# Reading the interface between a minibinder and Imm1

The surface that this minibinder covers on Imm1, a bacterial immunity protein, is built mostly from helices. It mixes aliphatic and aromatic side chains with charged ones, many of them acidic. The binder has 65 residues and meets this surface with two helices and the loop between them.

The Imm1 target sequence: MVTFQGLPNLVQSIEEFGRALDDFDKHEEFELWLNAEDGTALCMLRNAEAACLMYLSHEGDSGCMSIGNPQMQGTVQYQLSNGQVDEYPAAWCLRVEDCYKALAYFFVNDGLRPGWIEWQES

The starting binder sequence: GGVEVFQDEDGEIYYEVTDDLEDLTDEDITRFVDFLRWLQRLAGNMTREELRALLDVAVRFLLSR

Folding the sequences together gives this model.
């Protein structure tokens, strides 16, 4: 059971999860937070075909970031929900599809970090 | 255990019940397979590792819900 930040209701079922993510996928830019009951969180930032993930193991955690291609140079800009624009290394980018698989894993496992993704501690 | 999920050469997802599942109904299995098909539609084909990771814990998720 998780909450989508900005949505009023808990997402309890795989059907509810699917509908919520389909709604986000209609947009090419977003910041999406999933919060599990144990205090873990998974964030996806998306800008068109670029995306990255951040995982928090507890409230106040500095977090860990996905590493998609550690040799890639440059940055990607992401517009956050509050309108702020942040820049993050392109090396953190995963395919959007890989981020969606990670969100599904986090939801189904009630807060676990996907083990097949490489992560870097902050 | 109990359910195996496969993705064939054409990308079709199917499953086999391989053991008795305590408390897991046919409806629960169908809902999870439909979820995987939805995820495939949204995110593309899944690797064996991704399928195994989702299946290994999804059974526990369904049983705990």
């Amino acid at each position: 059971m998780v909450t989508f930040q900005g949505l009023p209701n808990l997402v309890q079922s795989i059907e509810e999860f699917g509908r919520a993510l389909d709604d986000f996928d209609k947009h090419e830019e977003f910041e999406l937070w999933l919060n599990a009951e144990d205090g873990t969180a998974l964030c996806m930032l998306r800008n068109a075909e670029a995306a990255c993930l951040m995982y928090l193991s507890h409230e106040g955690d500095s977090g860990c970031m996905s590493i998609g291609n550690p040799q890639m140079q440059g940055t990607v800009q992401y517009q956050l929900s509050n309108g702020q624009v942040d820049e993050y290394p392109a090396a953190w980018c995963l395919r959007v599809e890989d981020c969606y698989k990670a969100l599904a894993y986090f939801f189904v496992n009630d807060g676990l970090r996907p083990g097949w993704i490489e992560w870097q501690e902050s | 255990g109990g359910v195996e999920v496969f993705q064939d050469e054409d990308g079709e997802i199917y499953y086999e019940v391989t053991d008795d599942l305590e408390d897991l109904t046919d409806e629960d299995i169908t809902r999870f397979v439909d979820f995987l098909r939805w995820l495939q539609r949204l995110a593309g084909n899944m690797t064996r590792e991704e399928l195994r990771a989702l299946l290994d814990v999804a059974v526990r998720f369904l049983l705990s819900r």

All structures and binding outcomes here are computed, not measured. Each trial makes one change to the reference, meaning the best design so far, which at first is the starting binder.

## The first helix and the connecting loop

The binder's loop residue M46 rests against target K101. Would M to T at position 46 make predicted binding worse or better? Worse. The variant has no reliable modelled pose, so its contacts are unknown. Threonine may be too short to cover the lysine's hydrocarbon stem as methionine can.

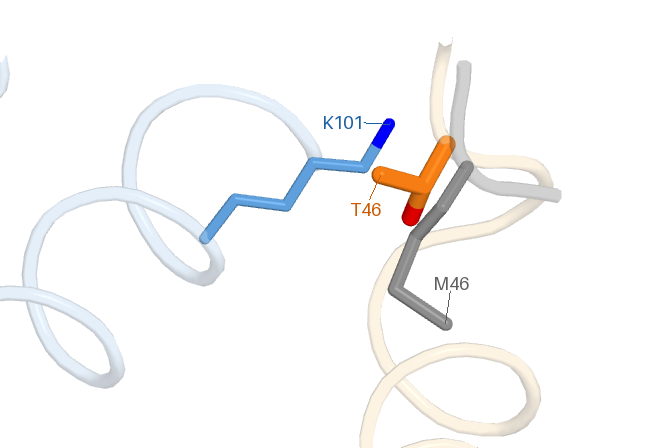
M to T at position 46 beside target K101, with the old side chain in gray, the new one in orange and the target in blue. Each close-up shows one of several predicted models, with close polar atoms joined by dashes; only those that persist from model to model count as bonds in the text.

On the binder's first helix, A43 sits against target E97 and K101. Does A to K at position 43 reduce the predicted hold? Yes, it does, and the binder's placement becomes uncertain. Lysine could in principle pair with E97, but it also brings bulk and a positive charge toward K101.

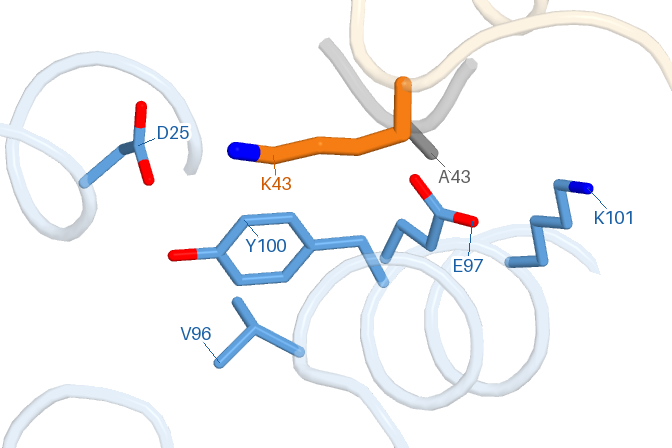
A to K at position 43, with target D25, V96, E97, Y100 and K101.

Next door, binder L42 nestles against target L21, D25 and Y100. Is L to T at position 42 bad news? Yes, predicted binding suffers. There is no trustworthy pose to inspect, but a smaller, more polar side chain probably fills the space beside the target's leucine and tyrosine less well.

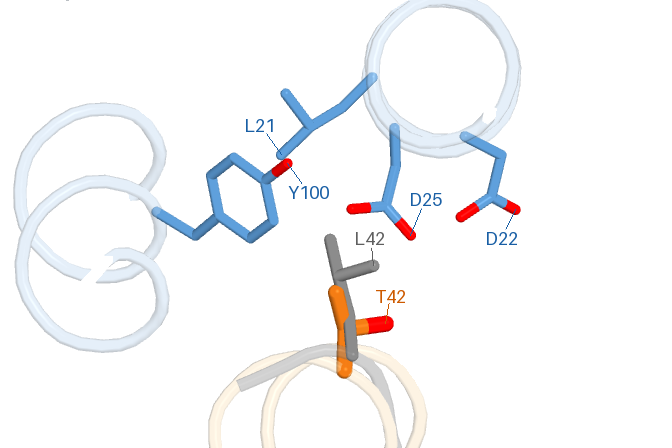
L to T at position 42, with target L21, D22, D25 and Y100.

The reference still has A43 against target E97 and K101. Does A to Q at position 43 give a binder at least as good? No, it is predicted to fall short, and its pose is unresolved. Glutamine is uncharged, which suggests that size matters here apart from charge.

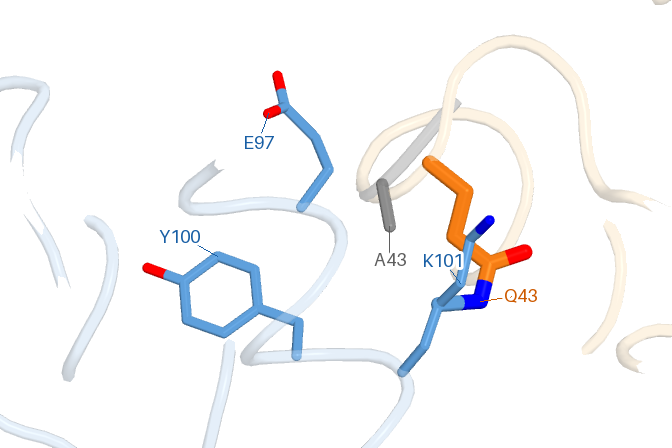
A to Q at position 43, with target E97, Y100 and K101.

An aromatic ring is another option for that alanine beside target E97 and K101. Would A to Y at position 43 weaken or strengthen modelled binding? It weakens it. No dependable pose emerges, though the result fits the idea that this spot has little spare room.

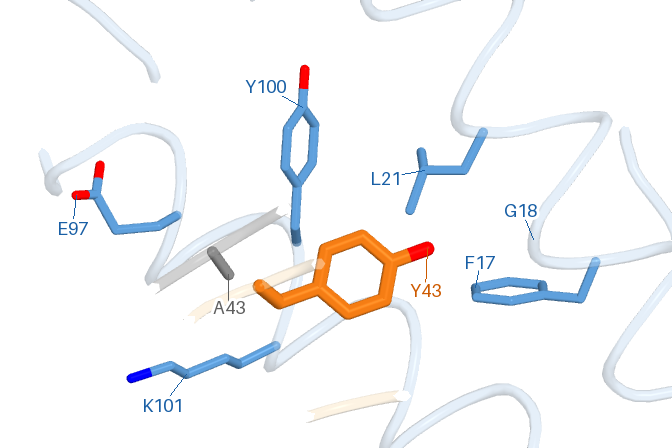
A to Y at position 43, with target F17, G18, L21, E97, Y100 and K101.

## Charge pairs on both helices

On the first helix, binder R31 forms a salt bridge, a pairing of opposite charges, with target E15. Does R to K at position 31 loosen the predicted grip? Yes, and the new contacts cannot be read with confidence. Since the charge is preserved, arginine's longer reach and broad hydrogen-bonding tip may be what counts.

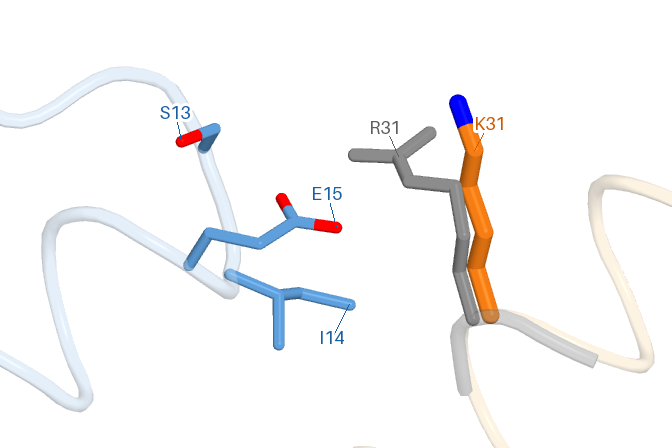
R to K at position 31, with target S13, I14 and E15.

On the second helix, binder E50 touches target W116 and forms a salt bridge with K101, but also lies near the like-charged D98. Is E to A at position 50 bad for binding? Yes, the prediction worsens, with no clear pose. Losing glutamate's favorable contacts probably costs more than any relief from repulsion.

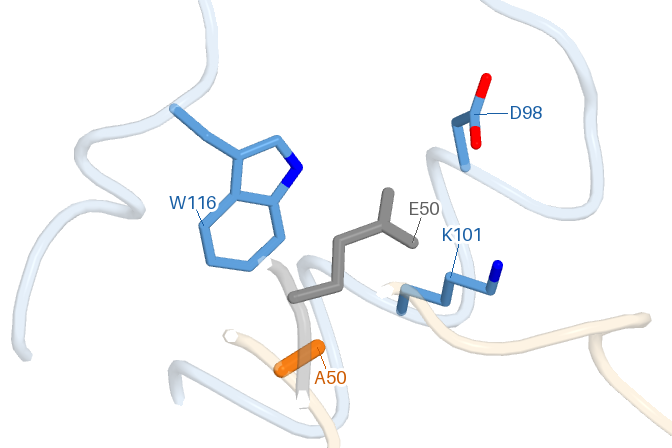
E to A at position 50, with target D98, K101 and W116.

## Farther along the second helix

Binder V57 leans on target N109. Can V to G at position 57 match the reference? Yes, and it surpasses it by a large predicted margin, becoming the new reference.

G57 only grazes target V108 and N109. Elsewhere, binder R60 gains a hydrogen bond to N109, while binder F35 loses contact with target F17. Glycine usually destabilizes a helix, but removing the branched valine may let this one settle against the target and bring R60 within reach.

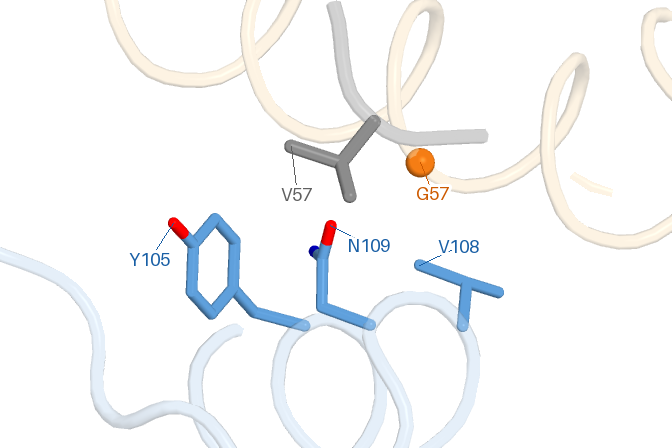
V to G at position 57, with target Y105, V108 and N109.

## On and off the helices' binding faces

Binder D26, on the first helix, has no lasting contact with Imm1. Would D to E at position 26 make predicted binding worse or better? Neither, so the reference stays. The longer side chain keeps the same charge and likewise finds no steady partner.

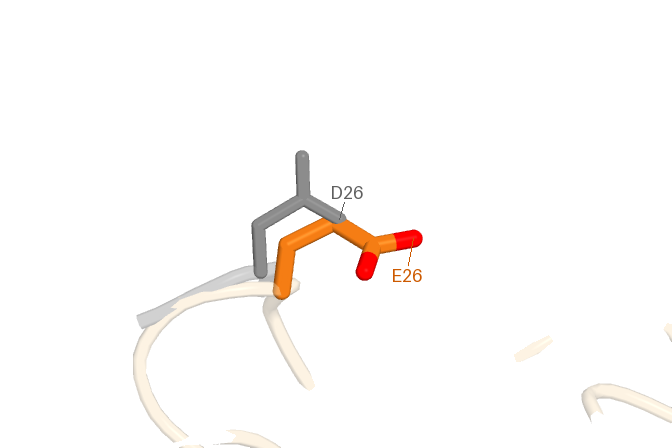
D to E at position 26, with no target residue close enough to draw.

One turn along, binder T30 also lacks a steady target contact. Does T to R at position 30 reduce the hold? No, the computed hold is about the same, and the change is not kept. Even on this acid-rich target, the added positive charge forms no lasting pair.

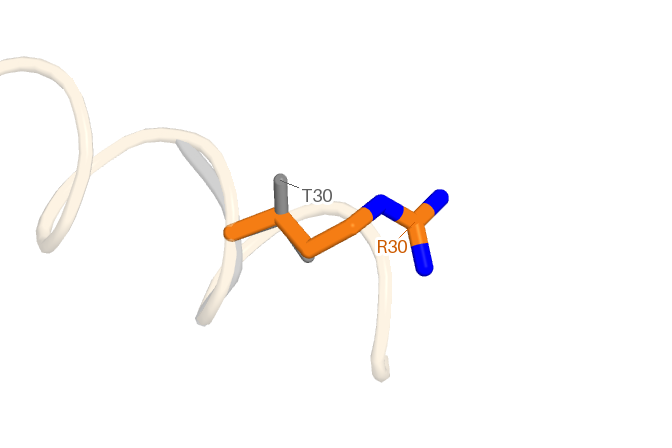
T to R at position 30, with no target residue near enough to show.

Binder W38 lies across target F17, G18, L21 and D22, and hydrogen-bonds to D22. Is W to K at position 38 bad news? Yes, modelled binding suffers.

K38 forms a salt bridge with D22 and touches G18, but loses target F17 and L21. Binder F35 regains F17 and binder R41 pairs with D22, while binder L42 loses target Y100. The new charge pairs apparently cannot replace tryptophan's broad nonpolar surface.

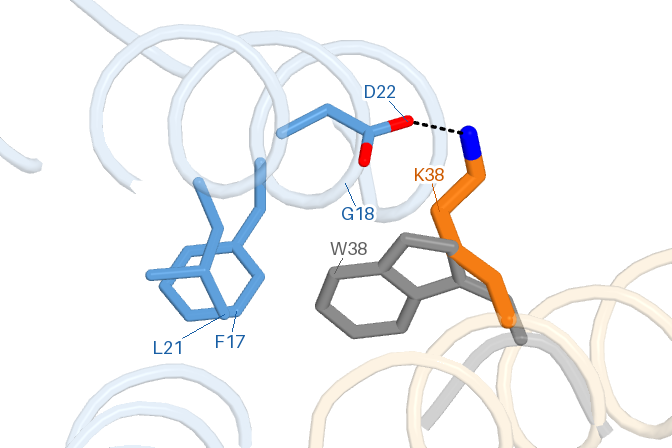
W to K at position 38, with target F17, G18, L21 and D22.

Binder L55, on the second helix, makes no consistent contact with the target. Does L to K at position 55 clear the bar set by the reference? Yes, predicted binding improves, and the reference now carries K55 along with G57. The lysine makes no steady contact either, so the contacts do not explain the gain. A charged residue may simply suit a position that could face water.

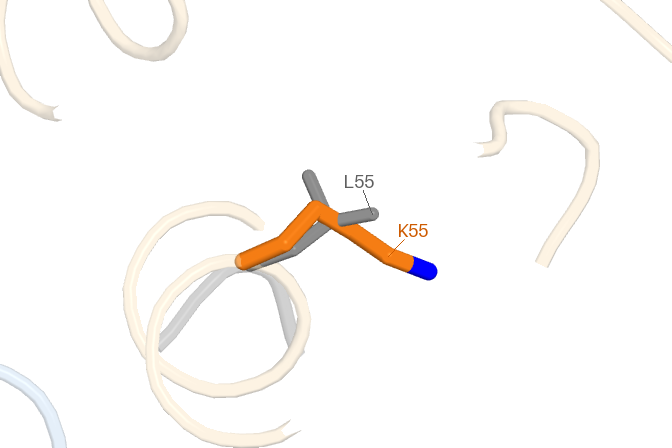
L to K at position 55, with no target residue within drawing range.

## Around target Y100 and K101

In this reference, binder A43 still meets target E97 and K101. Would A to M at position 43 make things worse or better? Predicted binding is far worse. M43 touches target Y100 and K101 but loses E97, and binder M46 comes off K101. The long side chain seems to crowd the junction of helix and loop, consistent with lysine, glutamine and tyrosine all faring worse here.

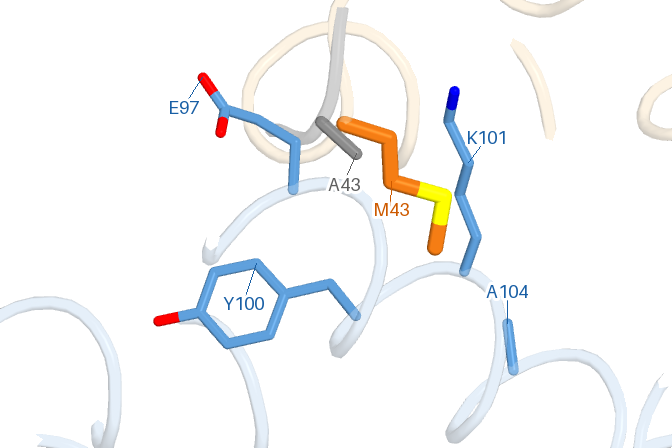
A to M at position 43, with target E97, Y100, K101 and A104.

Binder E50 still pairs with target K101 and touches W116, close to D98. Does E to D at position 50 weaken the hold? Yes, the expected hold is reduced.

D50 keeps the salt bridge and no longer sits close to D98, but it loses target W116, as do binder E49 and A53. Binder M46 also loses K101, while binder F61 gains target Q12. Together with the alanine result, this suggests that glutamate's length supports packing that charge alone cannot.

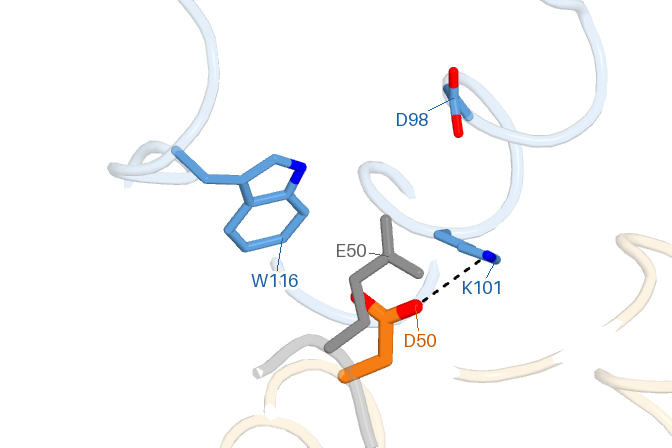
E to D at position 50, with target D98, K101 and W116.

Back in the loop, binder M46 lies against target K101. Is M to F at position 46 bad news? No, good news: predicted binding rises, and F46 joins the reference. Its partner is still K101, so no new contact explains the gain. A flat, rigid ring may cover the lysine's stem better than flexible methionine or short threonine.

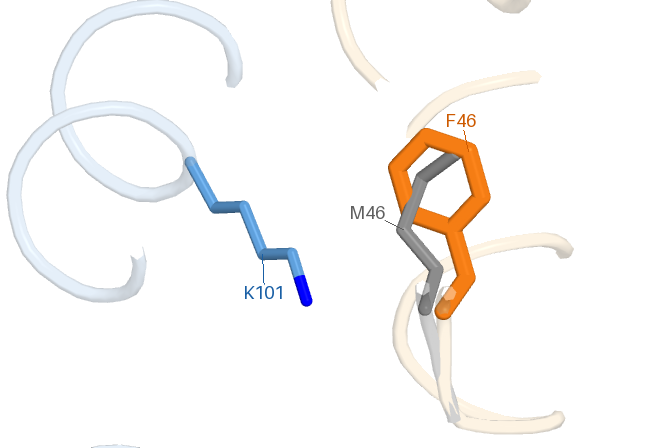
M to F at position 46, with target K101.

Binder L42 remains seated against target L21, D25 and Y100. Does L to Q at position 42 keep up with the reference? No, it falls far short in the prediction. Q42 only brushes target D22, D25, E97 and Y100. As with threonine, a polar side chain seems a poor substitute for leucine's hydrophobic packing.

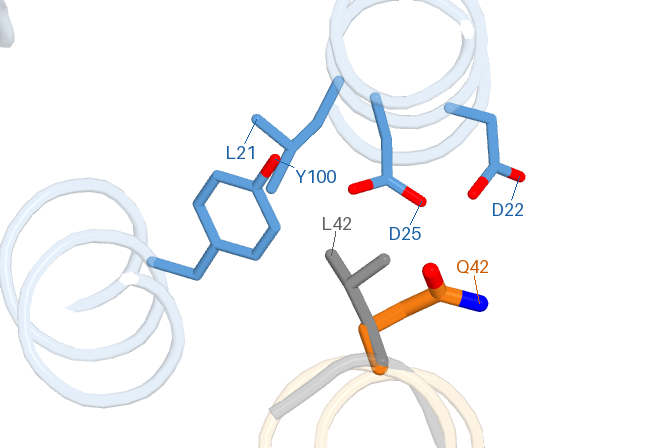
L to Q at position 42, with target L21, D22, D25 and Y100.

## The binder's loops

The binder has its own L21, in a loop with no stable target contact. Would L to D at position 21 hurt or help predicted binding? Neither, and leucine stays. Aspartate also makes no lasting contact, which probably explains why such different chemistry matters so little.

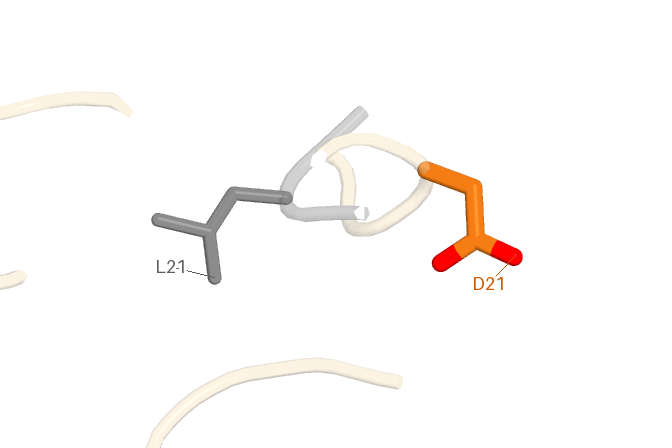
L to D at binder position 21, with the old binder laid onto the new pose and no target residue close enough to draw.

Binder F46 now covers target K101. Does F to Y at position 46 reduce the hold? No, the modelled hold is essentially unaffected, and the reference keeps phenylalanine. Y46 rests on the same lysine, which binder L39 now touches too. The shared ring seems to be the useful part, with the hydroxyl adding little.

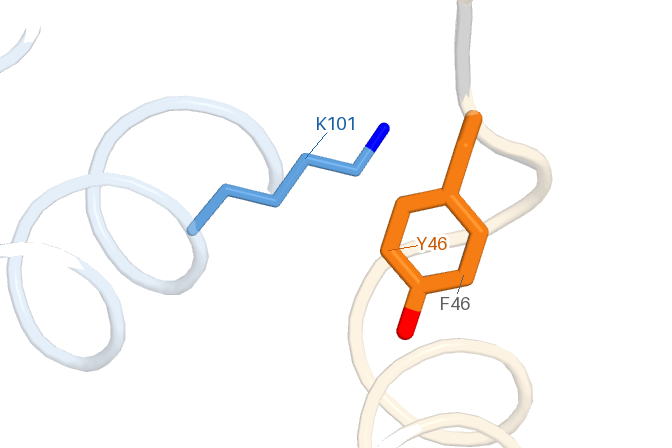
F to Y at position 46, with target K101.

## Beside target A104 and Y105

On the second helix, binder L54 fits against target A104 and Y105. Is L to M at position 54 bad for binding? Yes, predicted binding drops, so leucine stays. M54 touches the same residues, leaving the loss unexplained by contacts. Leucine's branched, less flexible shape may fit more snugly.

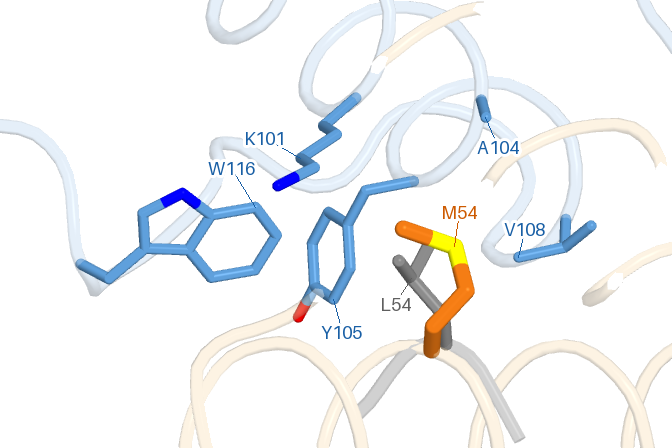
L to M at position 54, with target K101, A104, Y105, V108 and W116.

## The whole interface

The best design in the series combines V to G at position 57, L to K at position 55 and M to F at position 46. It is predicted to bind far better than the start, and its interface is modelled with confidence.

Its sequence: GGVEVFQDEDGEIYYEVTDDLEDLTDEDITRFVDFLRWLQRLAGNFTREELRALKDGAVRFLLSR

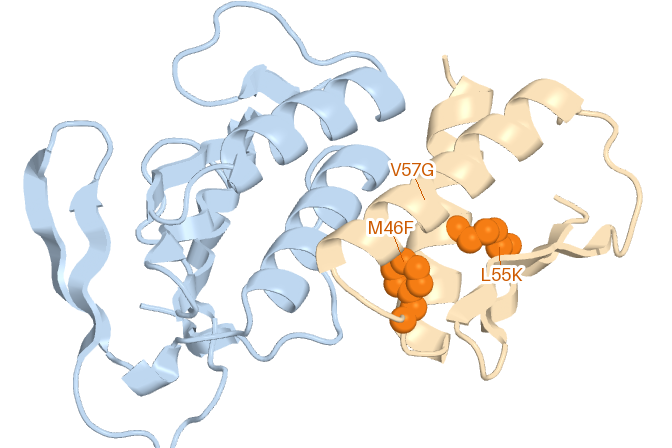
The final complex, with Imm1 in pale blue, the binder in pale orange and the side chains that differ from the start as orange spheres.

On the binder's first helix, the predictions favor broad nonpolar packing: tryptophan at position 38 over target F17, G18, L21 and D22, and leucine at 42 against target L21, D25 and Y100. Position 43 does best as a small alanine, and position 31 as an arginine reaching target E15.

In the loop and second helix, they favor an aromatic ring at position 46 on target K101, glutamate at 50 spanning target K101 and W116, and leucine at 54 on target A104 and Y105. Glycine is strongly preferred to valine at 57, accompanied by a hydrogen bond from binder R60 to target N109. Binder F35, L39 and F61 add hydrophobic contacts, though no trial tests them. Away from the contacts, lysine is favored over leucine at 55, while the changes at 21, 26 and 30 make little difference.

The predictions argue against bulk at position 43, polar residues at 42, threonine at 46 and trading the ring at 38 for a charge. They also discourage treating similar residues as interchangeable: lysine at 31, aspartate at 50 and methionine at 54 each preserve the general chemistry, yet each lowers predicted binding.